Engineer: How does an antibody grip a site where a tyrosine and a lysine flank a glycine-alanine loop offering little but backbone and methyl groups? The target is a peptidase S24/S26A/S26B/S26C domain-containing protein from unclassified Elusimicrobiota.

Target sequence: MKSGVEAFRLEGASMFPVFKPGGVVFVLSCSPHTSAFSLSAGDCAVYEFEGRTLLHRVVKAGAAGACFSDDAGRIKPHYVPWSAVRGKVVSRNPFAGGLAGFVYSRGRSLVFPLLNFLGLLPVQ

Starting Fv, numbered sequentially along each chain: VH: EVQLVESGGGVVQPGRSLRLSCAASEFDFSKYSMHWVRQAPGKGLEWVALIWYNGRDKYYADSVKGRFTISRDNSKNTLYLQMNSLRAEDTAVYYCARDLFDEGDPDFGLDVWGQGTTVTVSS VL: EIVMTQSPAFMSATPGDKVNISCKASQDVRDFLNWYQQKPGEAAIFIIQEATTLLPGISPRFSGSGYGTDFTLTINNIESEDAAYYFCLQTDYLPFTFGGGTKVEIK

Analyst: Every structure and binding change here is a computed prediction, not a measurement.

Engineer: VH Y59 rests on target A64, and VL R30 hydrogen-bonds to the backbone of target A61. Does VH Y59F + VL R30A reduce binding?

Analyst: Yes, predicted binding falls sharply. No reliable pose emerges; losing the arginine's hydrogen bond may contribute.

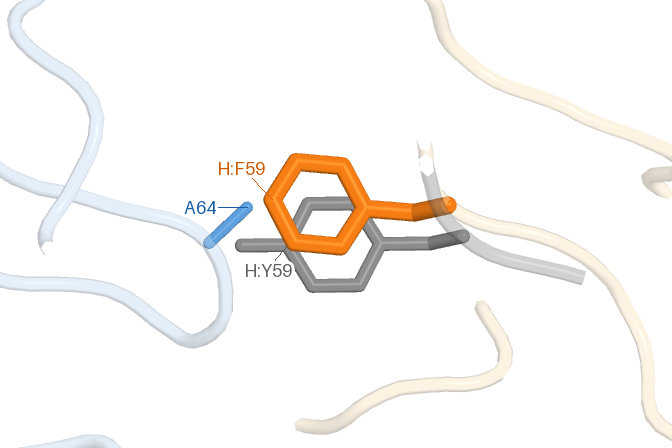
VH Y59F beside target A64, with the old side chain gray, the new one orange and the target blue. Dashes in these pictures mark polar contacts in a single prediction; only those that persist from model to model count as bonds in the text.

Engineer: VH D57 touches target P81 and hydrogen-bonds to S83. Does VH D57T + VL R30H, again replacing that arginine, leave binding unchanged?

Analyst: No, modelled binding goes far down, and the placement is uncertain. Both mutants remove VL R30, suggesting that it matters, though neither isolates it.

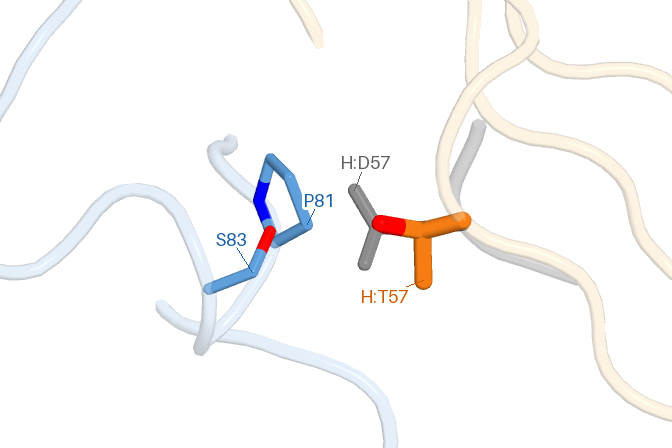
VH D57T, laid onto the earlier pose, near target P81 and S83.

Engineer: VH F101 and D105, in CDR-H3, have no steady target contacts. How does VH F101Y + D105T stack up against the start?

Analyst: Ahead in predicted binding, so it becomes the running best. Y101 grazes target F49, E50 and H78, while T105 finds no steady partner. These contacts hardly explain the gain.

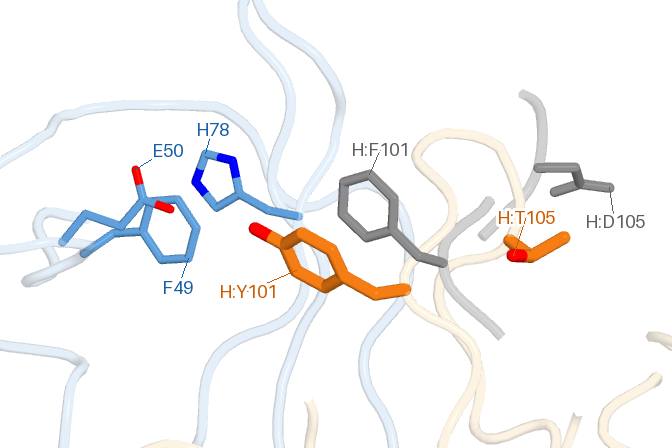
VH F101Y + D105T with target F49, E50 and H78.

Engineer: VH S33 lacks steady contact, VH F108 lies against target A64 and Y79, and VL L94 covers target A63 and A64. Does VH S33Q + VH F108N + VL L94F reduce binding?

Analyst: No, computed binding increases, and all three carry forward. Q33 brushes target Y79, N108 hydrogen-bonds to it, and F94 covers the same alanines. VH W52 gains a hydrogen bond to the target A64 backbone, though VH K31 loses a salt bridge to target E50. A polar partner may suit the tyrosine, but the credit cannot be divided.

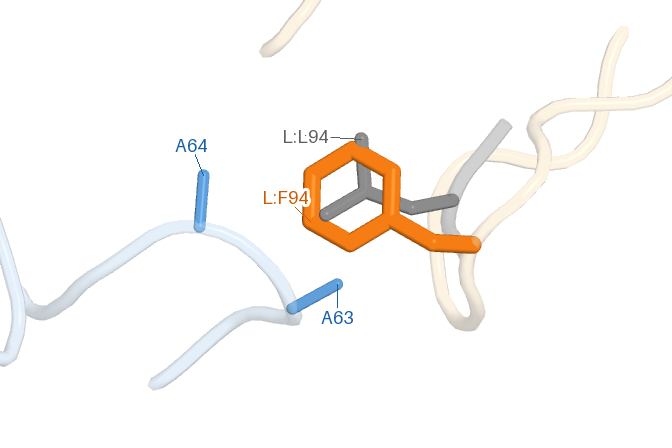
VL L94F with target A63 and A64.

Engineer: VH P106 contacts target K60, C67 and Y79, with a backbone hydrogen bond to Y79; VH D107 has no steady contact now. Does VH P106K + D107P leave binding unchanged?

Analyst: No, predicted binding drops steeply, without a dependable pose. Moving the proline may distort CDR-H3, and target K60 may repel the lysine.

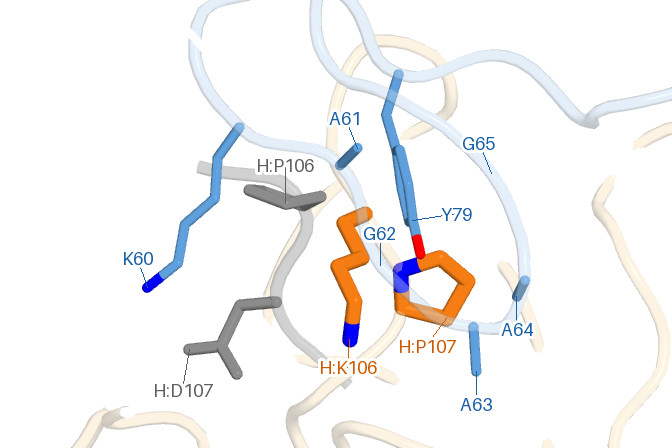
VH P106K + D107P, laid onto the earlier pose, with target K60 through G65 and Y79.

Engineer: VH E103 lies against target K76 and P77, while VH G104 skims V59, C67 and P77. How does VH E103W + G104I compare with the running best?

Analyst: Behind it in modelled binding. W103 keeps the same neighbours, and I104 only grazes target V59. The bulk adds no partners, and losing an acid near K76 may hurt.

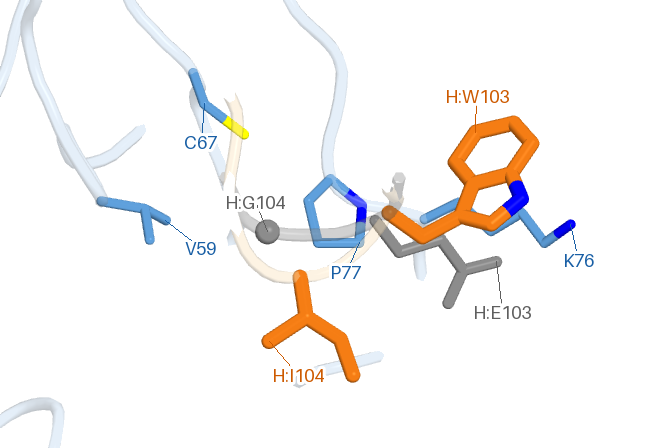
VH E103W + G104I with target V59, C67, K76 and P77.

Engineer: VH W52 spans target A64, Y79, V80 and P81, VH P106 meets K60, C67 and Y79, and VL F32 covers K60 and G62. Does VH W52Y + VH P106A + VL F32W reduce binding?

Analyst: Yes, greatly, in the prediction. The pose is unresolved, but tyrosine probably cannot reproduce the tryptophan's broad packing and hydrogen bond. Any of the three could contribute.

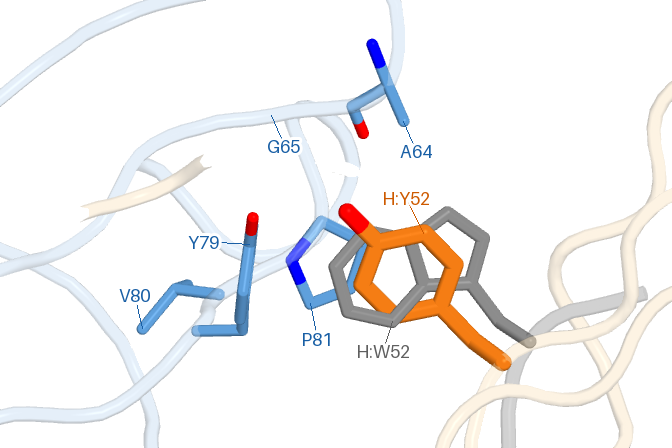
VH W52Y with target A64, G65, Y79, V80 and P81.

Engineer: VH D99 has no steady contact, and VL Y93 just reaches target A63. Does VH D99R + VL Y93K leave binding unchanged?

Analyst: No, predicted binding goes up, and both are kept. R99 lies against target Y79, while K93 still only brushes A63. VH D107 gains contacts with target G62 and A63 as VH P106 loses its hydrogen bond. Arginine's flat, charged end suits aromatic rings, which may explain the gain.

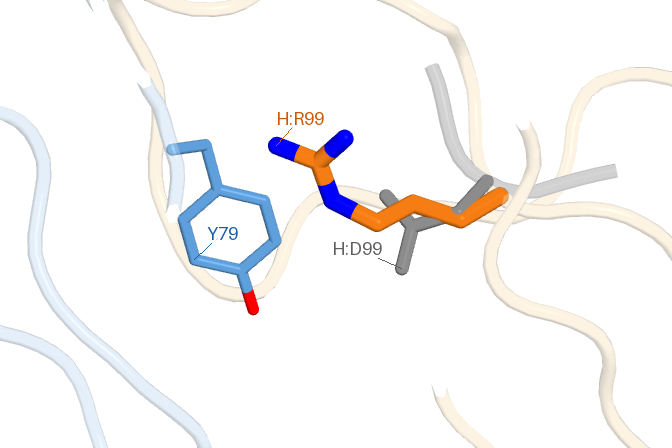
VH D99R with target Y79.

Engineer: VH L50 grazes target A64, and VH G104 still skims V59, C67 and P77. How does VH L50F + G104T stack up?

Analyst: Ahead on computed binding, making it the running best. F50 presses on target A64 and T104 on P77. VH Q33 and N108 engage target Y79, and VH P106 reaches A61, while VH D107 loses its recent contacts. Both larger side chains plausibly fill gaps.

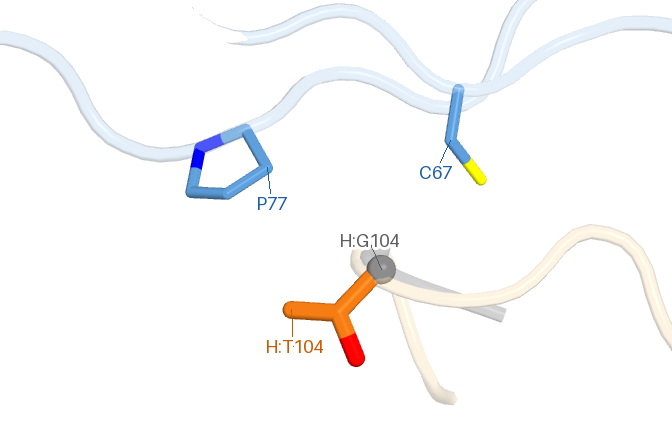
VH G104T with target C67 and P77.

Engineer: VH W52 and Y59 both touch target A64, and VH P106 nestles among K60, A61, G62, C67 and Y79. Does VH W52F + Y59M + P106L reduce binding?

Analyst: Yes, a large loss is predicted, with no trustworthy pose. Phenylalanine cannot donate the tryptophan's hydrogen bond, and leucine may loosen the loop.

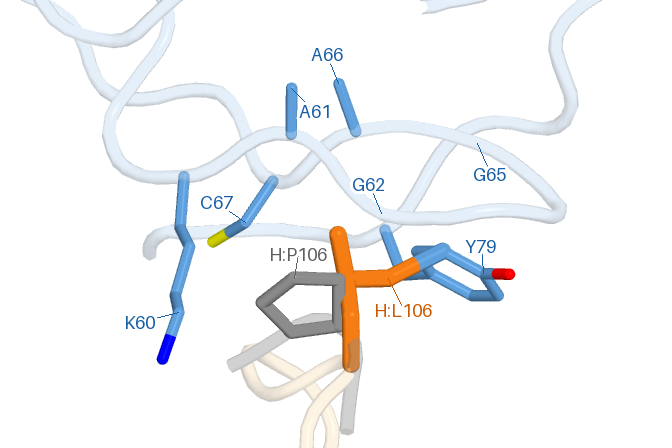
VH P106L with target K60, A61, G62, C67 and Y79.

Engineer: VH Q33 meets target Y79, VH D57 meets P81 and S83, and VH Y59 meets A64. Does VH Q33P + D57E + Y59F leave binding unchanged?

Analyst: No, expected binding goes down. E57 keeps the hydrogen bond to target S83 but leaves P81, P33 and F59 lose steady contact, and VH W52 loses its hydrogen bond. Several small losses probably add up.

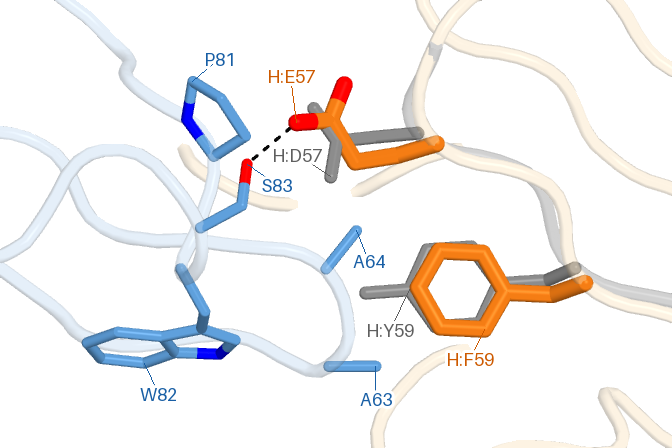
VH D57E + Y59F with target A63, A64, P81, W82 and S83.

Engineer: VH T105 brushes target C67, beside VH P106 in its niche between target K60 and Y79. Where does VH T105I + P106L stand against the running best?

Analyst: Far behind in predicted binding. L106 keeps most neighbours, trading target C67 for A66; I105 has no steady contact, and VH Q33 leaves target Y79. Every mutant replacing P106 so far fares badly, suggesting that its rigidity matters, although it never changes alone.

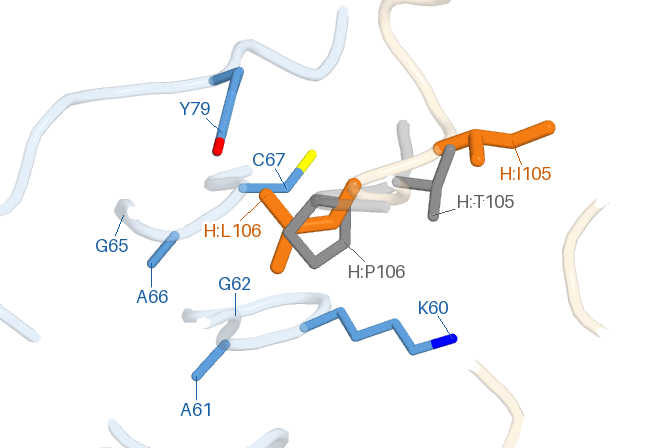
VH T105I + P106L with target K60, A61, G62, A66, C67 and Y79.

Engineer: VH R99 rests on target Y79 and VH T104 on P77. Does reverting them with VH R99D + T104G reduce binding?

Analyst: Yes, modelled binding falls. D99 loses target Y79, G104 only grazes C67 and P77, and VH Q33 and Y59 lose their packing. This supports the value of the pair without separating its members.

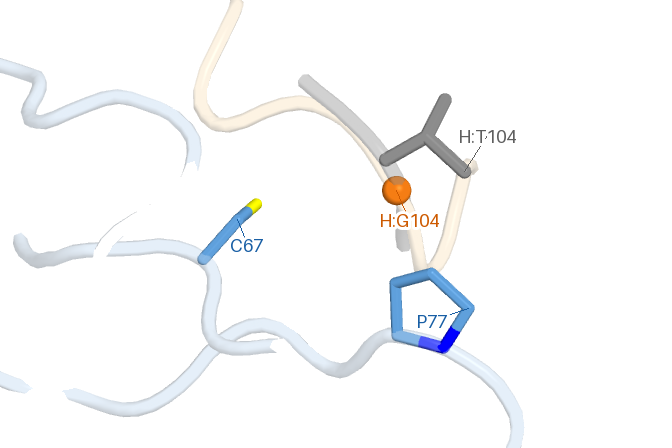
VH T104G with target C67 and P77.

Engineer: VL F32 covers target K60 and G62, and VL K93 skims A63. Does VL F32W + K93Q leave binding unchanged?

Analyst: No, computed binding goes far down. W32 adds target A61 and Q93 still skims A63, but VH N108 loses its hydrogen bond to target Y79. The bigger ring may shift the fit, though the contacts scarcely explain so large a loss.

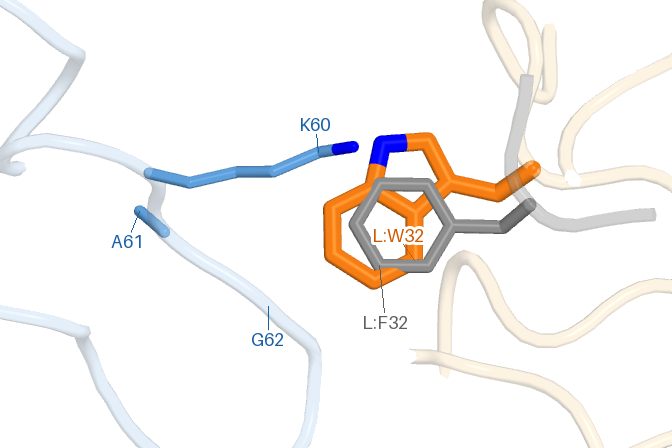
VL F32W with target K60, A61 and G62.

Engineer: VH N54 lightly touches target P81, and VH R99 lies on Y79. How does VH N54Q + R99N compare?

Analyst: It trails the running best in predicted binding. Neither new residue holds a contact, and VH Q33, W52 and D57 lose interactions too. Asparagine, like aspartate, seems too short at 99 to reach the tyrosine.

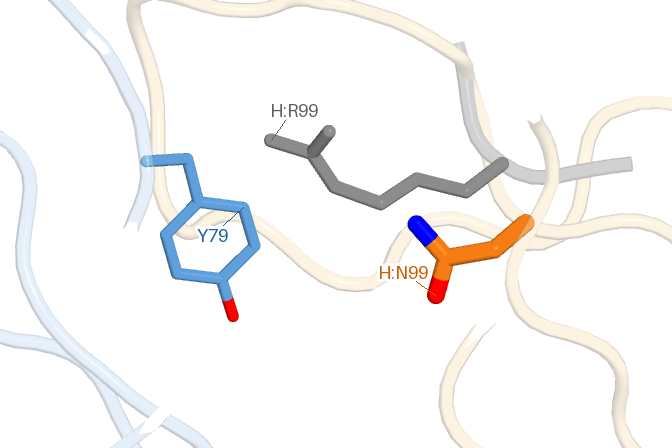
VH R99N with target Y79.

Engineer: VH E103 now only grazes target C67, P77, H78 and Y79, and VH T105 grazes C67. Does VH E103P + T105S reduce binding?

Analyst: No, predicted binding roughly holds, and the running best stays. The light contacts persist, with S105 also brushing target Y79, so these side chains probably contribute little.

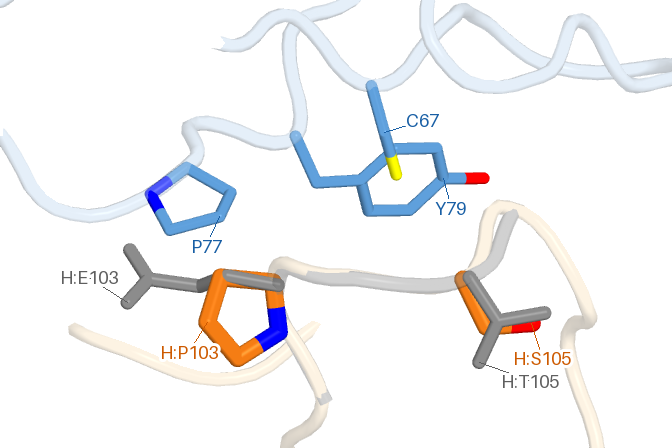
VH E103P + T105S with target C67, P77 and Y79.

Engineer: Which design is best overall?

Analyst: The one carrying VH S33Q + L50F + D99R + F101Y + G104T + D105T + F108N and VL Y93K + L94F. It is predicted to bind far better than the start, with a confidently modelled interface.

Its sequence: VH: EVQLVESGGGVVQPGRSLRLSCAASEFDFSKYQMHWVRQAPGKGLEWVAFIWYNGRDKYYADSVKGRFTISRDNSKNTLYLQMNSLRAEDTAVYYCARRLYDETTPDNGLDVWGQGTTVTVSS VL: EIVMTQSPAFMSATPGDKVNISCKASQDVRDFLNWYQQKPGEAAIFIIQEATTLLPGISPRFSGSGYGTDFTLTINNIESEDAAYYFCLQTDKFPFTFGGGTKVEIK

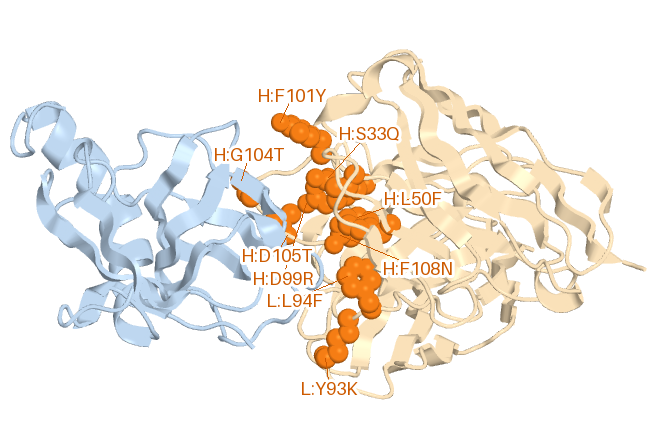
The final complex, with the target pale blue, the binder pale orange and the changed side chains as orange spheres.

Engineer: What does this target want from a binder?

Analyst: The predictions favor surrounding target Y79 with a long arginine at VH 99, amides at VH 33 and 108, and a hydrogen bond from VH Y53 to its backbone. They favor aromatic faces over target A63 and A64, from VH F50, W52 and Y59 and VL F94 and F96, with VH W52 and VL R30 hydrogen-bonding to target backbone. Target K60 takes the acids VL D31 and E50 and the ring of VL F32. Compact VH T104 suits target P77, and VH D57 suits P81 and S83.

Since the mutations come in groups, individual roles remain inferences. Still, the predictions argue against replacing VH P106, VH W52 or VL R30, shortening VH R99, enlarging VL F32, or putting bulky hydrophobic residues at both VH 103 and 104.